# Editing a minibinder against a fungal peptidylprolyl isomerase

Target isomerase, from Dikarya: MSAPATTQIEVLQEGDGKTFPKIGDLVTIHYTGTLENGKKFDSSRDRGKPFQCTIGVGQVIKGWDTGIPKLSLGSRSKLTIPGHEAYGPRGFPGLIPPNATLIFDVELIGIN

Starting binder: QNYTLEEKFEILDEKYSDEEVKEILKDAYPDSPIAQRLAFMAFQIVKENKNIKDEQERRALNFIKLMLLQAAEDYKEKIKALQ

In silico complex, binder last:
């Protein structure tokens, strides 16, 4: 399969349609990350506790920093993130291959 | 005021060897060898990230580091809840 040029977003469940993260906001997210072959590499849902990060400031991969601000509060979306917006040529040995396209099922639970 | 785990790890790197940090992490996560290992991997990323200039690479390592630290705390809390 060919990778997309940039991160693609498919809304699976609509949020409120009006509250969106801004650069510098603290977001609270449940996510499940899989490779294109369906293999899960990480999930906050497996740990039973949502993940928190400051969005838009380089704390996370580019695909999250560009994609998460487009999600409204309460939404659940599928982000398809090309390798150059994720782990790039480095990957993560034993888990993420070099240049892998990643698929994240993201639920935006909170903003600030 | 409060140091983040990241800031604490920078201090540890200045003062202690990797083996000494492993012993410190045993005290921090006494009931969870998995949390100890996750936290140590995050410590190693803090050390590596000091030398990374490429923004994409730095973001990827930061993301892994944040995931490892939050997972270590999650496992610590899960073990406490079972006791």
């Amino acid at each position: 399969m060919s990778a997309p040029a940039t991160t693609q977003i498919e809304v699976l469940q609509e949020g409120d349609g009006k509250t969106f993260p801004k650069i510098g906001d603290l977001v609270t997210i449940h996510y499940t990350g899989t490779l294109e072959n369906g293999k899960k590499f990480d999930s906050s849902r497996d740990r039973g506790k949502p993940f928190q990060c400051t969005i838009g400031v380089g704390q996370v991969i580019k695909g999250w920093d560009t994609g998460i601000p487009k999600l409204s509060l309460g939404s659940r979306s599928k982000l398809t993130i090309p390798g150059h917006e994720a782990y790039g040529p480095r990957g993560f040995p034993g888990l993420i291959p070099p240049n892998a396209t990643l698929i994240f099922d993201v639920e935006l639970i909170g903003i600030n | 005021q409060n140091y983040t785990l990241e800031e604490k790890f920078e201090i540890l790197d200045e003062k202690y060897s990797d083996e000494e940090v492993k012993e410190i992490l045993k005290d921090a996560y006494p009931d969870s060898p998995i949390a100890q290992r996750l936290a140590f991997m995050a410590f190693q990323i803090v050390k590596e990230n000091k030398n990374i200039k490429d923004e994409q690479e730095r973001r990827a390592l930061n993301f892994i580091k944040l995931m490892l630290l939050q997972a270590a705390e999650d496992y610590k809390e899960k073990i406490k809840a079972l006791q």

The target site is a hydrophobic pocket lined by Tyr31, Phe51, Val60, Ile61, Trp64 and Tyr87, bordered by loops and charged residues. Binder helix 4 lies across it, inserting Phe63. All structures and binding effects here are computed, not measured. Each mutant is made from and compared with the reference, the best design so far.

## 1. R59T/A60F/M67V/A71L

Q: In helix 4, binder Arg59 pairs with target Asp65, while Ala60, Met67 and Ala71 touch target Tyr87, Phe51 and Arg47, respectively. Does R59T/A60F/M67V/A71L tend to improve or spoil predicted binding?

A: It tends to spoil it. No reliable pose emerges, and no single edit can be blamed.

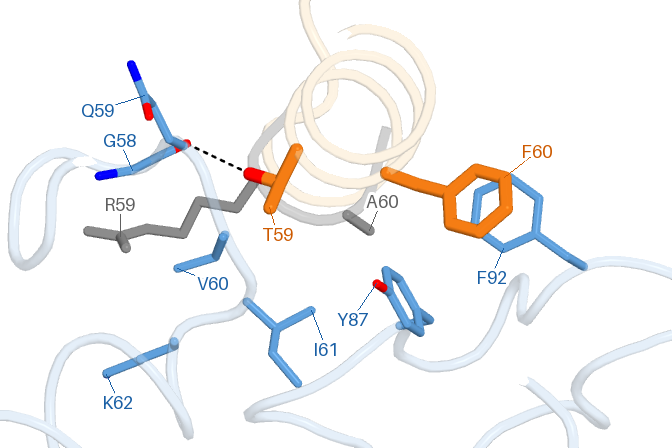
R59T/A60F near target Lys62 and Tyr87, with old side chains gray, new ones orange and target residues blue. In every panel, a dashed line is a polar contact in that particular model; some don't hold up in repeat predictions, and the text doesn't count them.

## 2. I64L

Q: Binder Ile64, in helix 4, rests against target Tyr87 and Phe92. Is predicted binding better with I64L?

A: No, about the same, so the reference stays. Leucine keeps the Phe92 contact, suggesting that either hydrophobic shape fits.

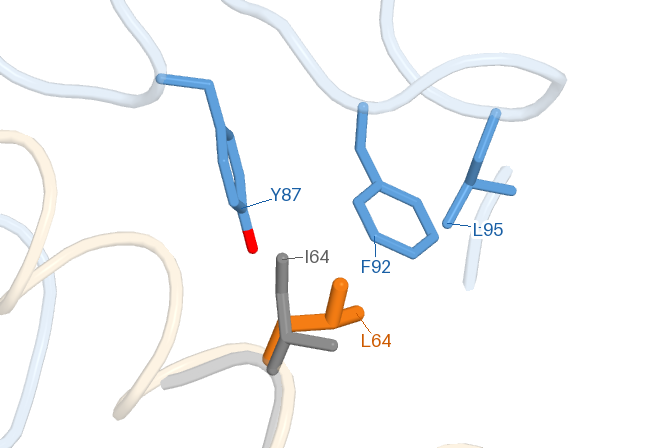
I64L near target Tyr87 and Phe92.

## 3. E48D/R59Y/N62Q

Q: Binder Glu48 (helix 3) and Arg59 pair with target Arg90 and Asp65, and binder Asn62 touches target Gln59. Does E48D/R59Y/N62Q enhance modelled binding?

A: No, it reduces it sharply. The pose is uncertain, though disturbing two salt bridges could contribute.

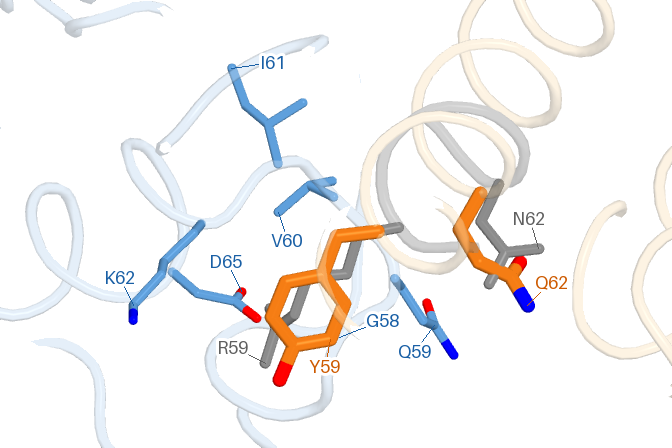
R59Y/N62Q near target Gln59 and Asp65.

## 4. R59Y

Q: Binder Arg59 also hydrogen-bonds to the target's Val60 backbone. Is R59Y alone predicted to improve on the reference?

A: No, a step backward, without a dependable pose. Tyrosine lacks arginine's charge, which this version of the interface may need.

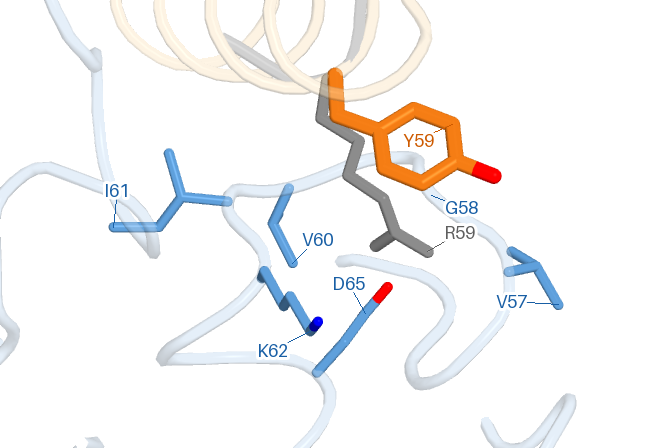
R59Y near target Val60 and Asp65.

## 5. I34D/A39K/R59Y/M67N

Q: Binder Ile34 and Ala39, in helix 3, make no steady contact; Arg59 pairs with target Asp65, and Met67 touches target Tyr31 and Phe51. Does I34D/A39K/R59Y/M67N improve or spoil predicted binding?

A: It improves it greatly and becomes the reference. Binder Asp34 forms a salt bridge with target Lys39, and binder Lys39 another with target Asp42. Binder Tyr59 lies against target Gly58, Ile61 and Lys62, while Asn67 hydrogen-bonds to target Tyr31. Binder Leu38 and Met41 now reach target Phe92, though Glu48 loses its bridge. Engaging helix 3 may explain why the tyrosine is now tolerated, but the edits share the credit.

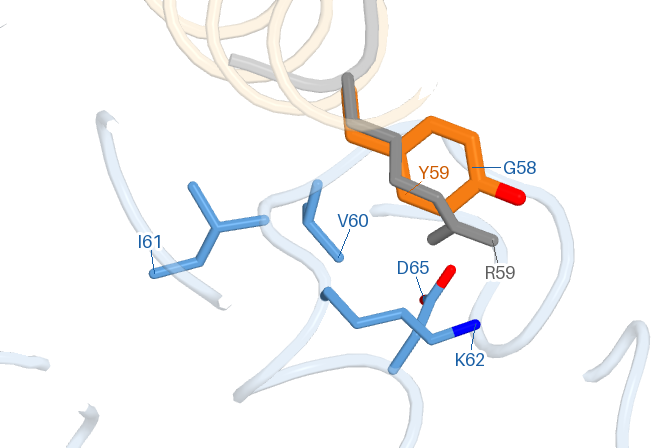
R59Y near target Gly58, Ile61 and Lys62.

## 6. E14K/D34I/K39A

Q: Binder Glu14, in helix 1, has no steady contact; Asp34 and Lys39 make helix 3's salt bridges. Is predicted binding better with E14K/D34I/K39A?

A: No, far worse. The binder cannot be placed reliably, plausibly because both bridging charges are gone.

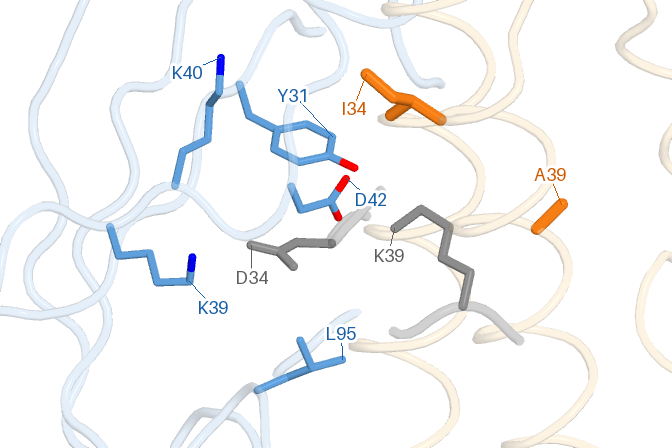
D34I/K39A overlaid on the reference pose, near target Lys39 and Asp42.

## 7. D31K/D34V/K39A

Q: Binder Asp31, in a loop, lacks a steady partner, unlike the bridging Asp34 and Lys39. Does D31K/D34V/K39A enhance computed binding?

A: No, it reduces it greatly, leaving no clear pose. Removal of the same two charges again seems the likely cause.

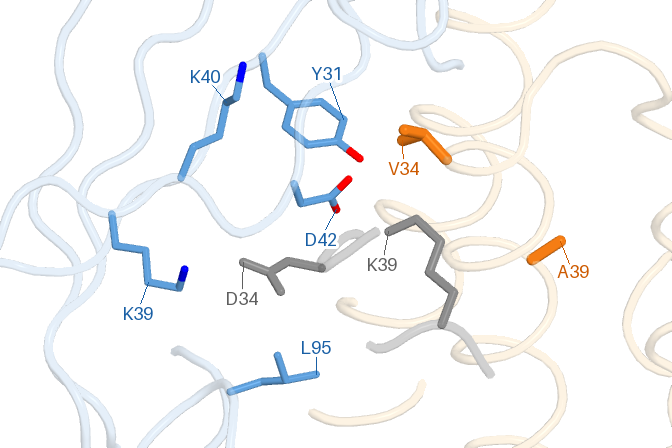
D34V/K39A overlaid on the reference pose, near target Lys39 and Asp42.

## 8. I52V/I64L/D74L

Q: Binder loop residue Ile52 grazes target Arg90, Ile64 grazes target Tyr87, and helix 4's Asp74 pairs with target Arg47 and Lys49. Is I52V/I64L/D74L a predicted improvement?

A: Yes, and it becomes the reference. Val52 makes no steady contact, Leu64 meets target Tyr87 and Phe92, and Leu74 leans on target Arg47 and Lys49, perhaps along their hydrocarbon stems. Binder Gln70 gains a hydrogen bond to Arg47. Better packing may outweigh the lost salt bridges.

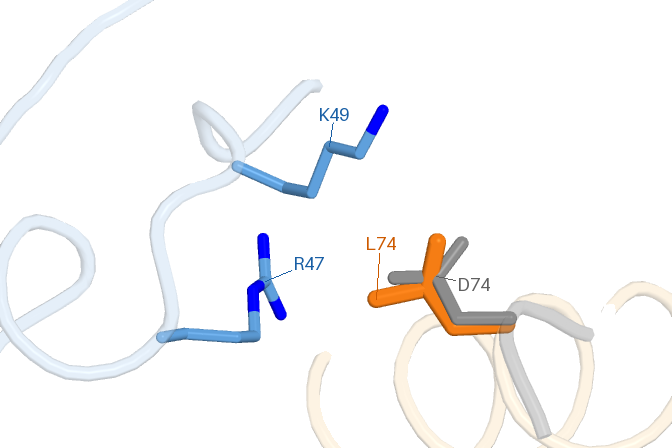
D74L near target Arg47 and Lys49.

## 9. M41Q

Q: Binder Met41, in helix 3, nestles against target Phe92 and Leu95. Does M41Q tend to improve or spoil predicted binding?

A: It tends to spoil it. Glutamine only brushes target Phe92 and Pro93; its polar amide probably suits this greasy loop poorly.

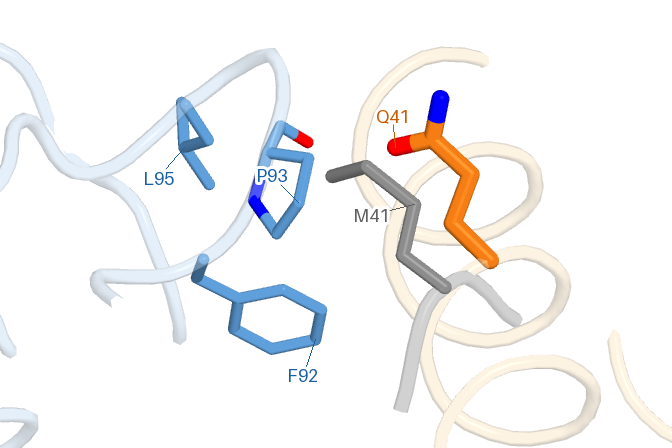
M41Q near target Phe92, Pro93 and Leu95.

## 10. A60E

Q: Binder Ala60 sits against target Tyr87. Is modelled binding better with A60E?

A: No, far worse. Glutamate adds a hydrogen bond to the target's Gly88 backbone, but binder Asn67 loses target Phe51, and Gln70 its bond to target Arg47. Burying a charge here is probably costly.

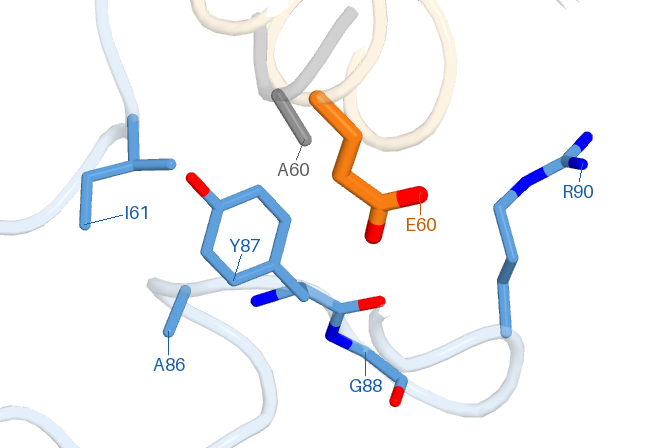
A60E near target Tyr87 and Gly88.

## 11. E55F

Q: Binder Glu55, in helix 4, lightly contacts target Lys62. Does E55F enhance predicted binding?

A: No, it reduces it severely, with no trustworthy pose. So faint a contact hardly explains this, although lost charge attraction may contribute.

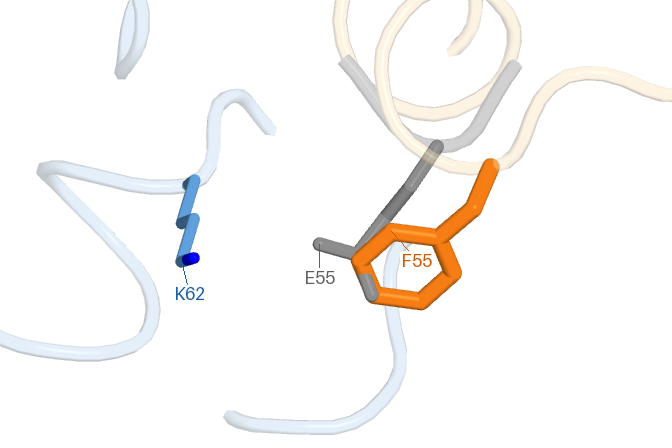
E55F near target Lys62.

## 12. A60T

Q: With binder Ala60 still against target Tyr87, is A60T a predicted improvement?

A: No, roughly equal, so alanine stays. Threonine keeps that contact and hydrogen-bonds to the target's Ala86 backbone, while binder Gln56 loses its packing against target His84. A small neutral residue seems tolerated.

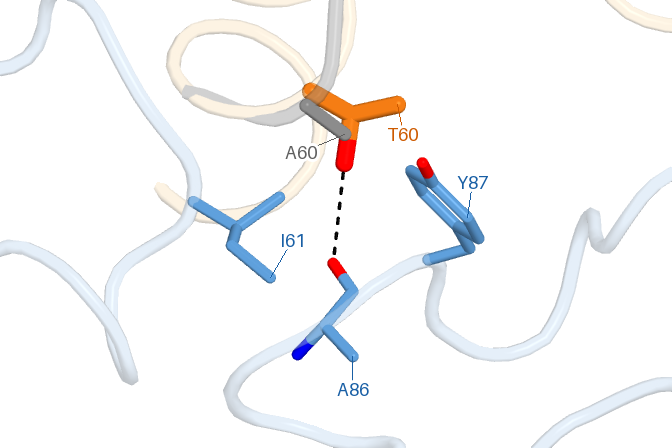
A60T near target Ala86 and Tyr87.

## 13. Y59V

Q: Binder Tyr59 covers target Gly58, Ile61 and Lys62. Does Y59V improve or spoil computed binding?

A: It spoils it badly, and the pose is unresolved. Valine is probably too short to span this surface.

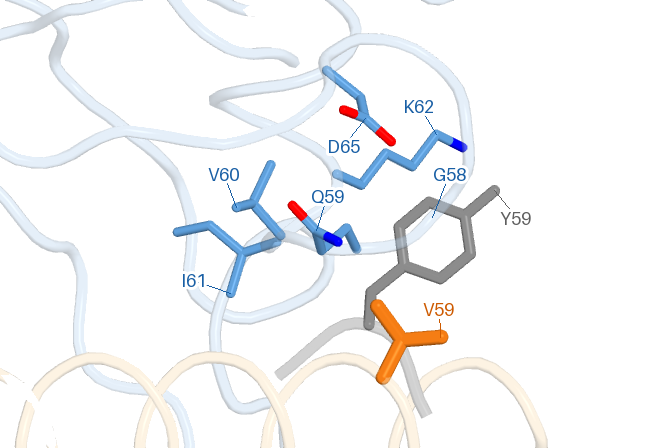
Y59V near target Gly58, Ile61 and Lys62.

## 14. D34V

Q: Binder Asp34 pairs with target Lys39 and touches target Leu95. Is predicted binding better with D34V?

A: No, far worse. Valine holds neither contact, and binder Met41 also loses Leu95. This isolated edit suggests that the aspartate anchors helix 3.

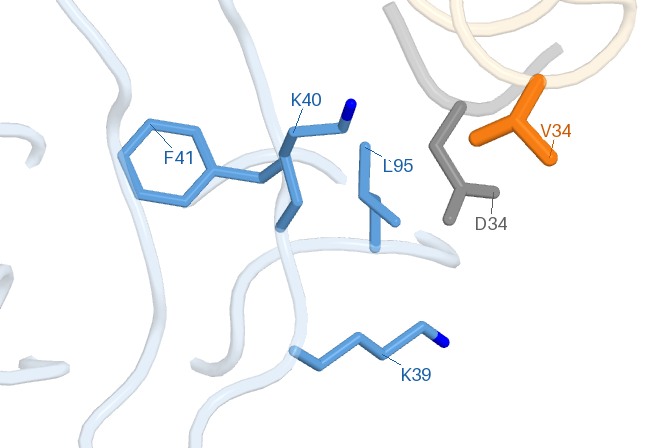
D34V near target Lys39 and Leu95.

## 15. K39A/Y59K/N67H

Q: Binder Lys39, Tyr59 and Asn67 engage target Asp42, Ile61 and Tyr31, respectively. Does K39A/Y59K/N67H enhance modelled binding?

A: No, it reduces it greatly. With three contact points changed and no credible pose, the cause remains open.

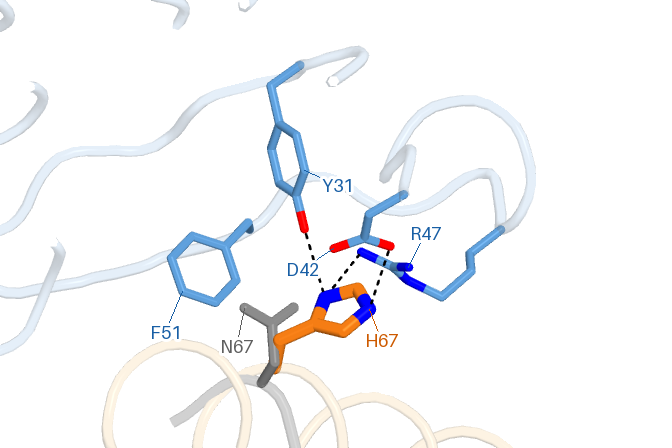
N67H near target Tyr31 and Phe51.

## 16. K39H

Q: Binder Lys39 forms a salt bridge with target Asp42. Is K39H a predicted improvement?

A: Yes, and it becomes the reference. Histidine both hydrogen-bonds to Asp42 and presses against it. Binder Tyr29 also bonds to Asp42 and Leu38 reaches target Ile96, though Gln70 loses its bond to target Arg47. The compact ring may seat helix 3 more closely.

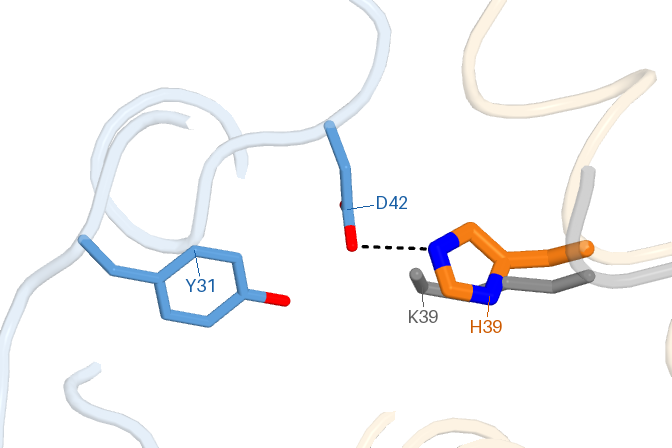
K39H near target Tyr31 and Asp42.

## 17. H39A/N49M/Y59R/N67L

Q: Binder His39, loop residue Asn49 and Asn67 hydrogen-bond to target Asp42, Arg90 and Tyr31, respectively; Tyr59 covers target Ile61. Does H39A/N49M/Y59R/N67L improve or spoil predicted binding?

A: It spoils it badly. Arg59 regains target Asp65, but Ala39 and Met49 make no lasting contact, Leu67 only packs, and binder Tyr29 loses its bonds to target Asp42 and Arg47. The lost hydrogen bonds probably outweigh the gains.

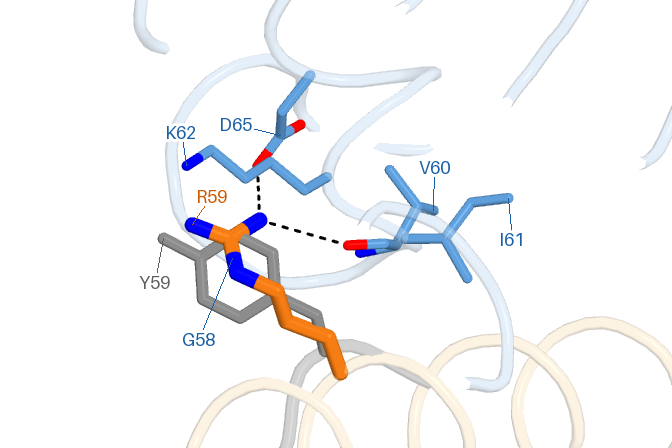
Y59R near target Val60 and Asp65.

## 18. R37K

Q: Binder Arg37, in helix 3, rests on target Leu95. Is predicted binding better with R37K?

A: No, about the same, so arginine stays. Lysine only skims Leu95, suggesting that this contact matters little.

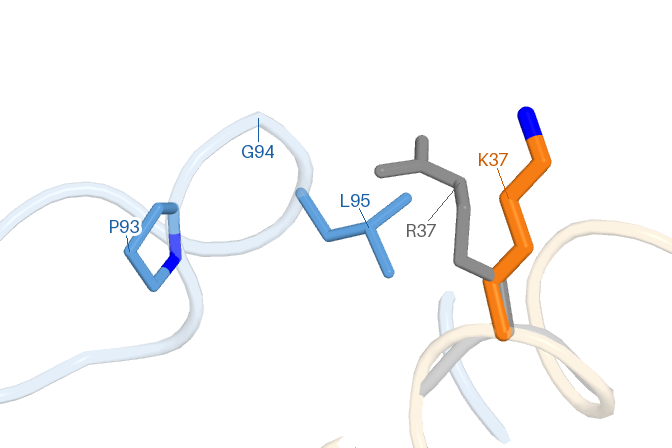
R37K near target Leu95.

## What the predictions favor

The best design is mutant 16, carrying I34D/A39H/I52V/R59Y/I64L/M67N/D74L, with far better predicted binding than the start.

Final binder: QNYTLEEKFEILDEKYSDEEVKEILKDAYPDSPDAQRLHFMAFQIVKENKNVKDEQERYALNFLKLNLLQAAELYKEKIKALQ

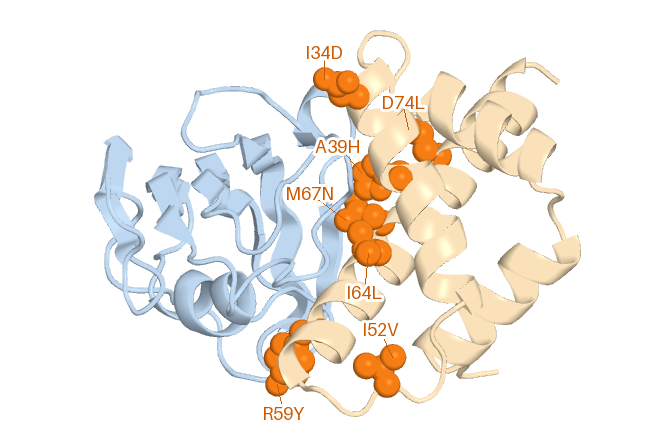
The final complex, with the target pale blue, the binder pale orange and side chains changed from the start as orange spheres.

The predictions favor a binder that engages with both helices 3 and 4. On helix 4, Phe63, never edited, fills the pocket. Around it, the favored arrangement has a broad Tyr59, a small neutral residue at 60, a hydrophobic one at 64 and glutamate at 55. Binder Asn67 and Leu74 fit, but neither is tested alone.

On helix 3, the models prefer Asp34 facing target Lys39, histidine at 39 bonding to target Asp42, and hydrophobic Met41 against target Phe92 and Leu95.

They argue against stripping the polar anchors from binder positions 34 and 39, or placing glutamine at 41, phenylalanine at 55, a short side chain at 59 or glutamate at 60.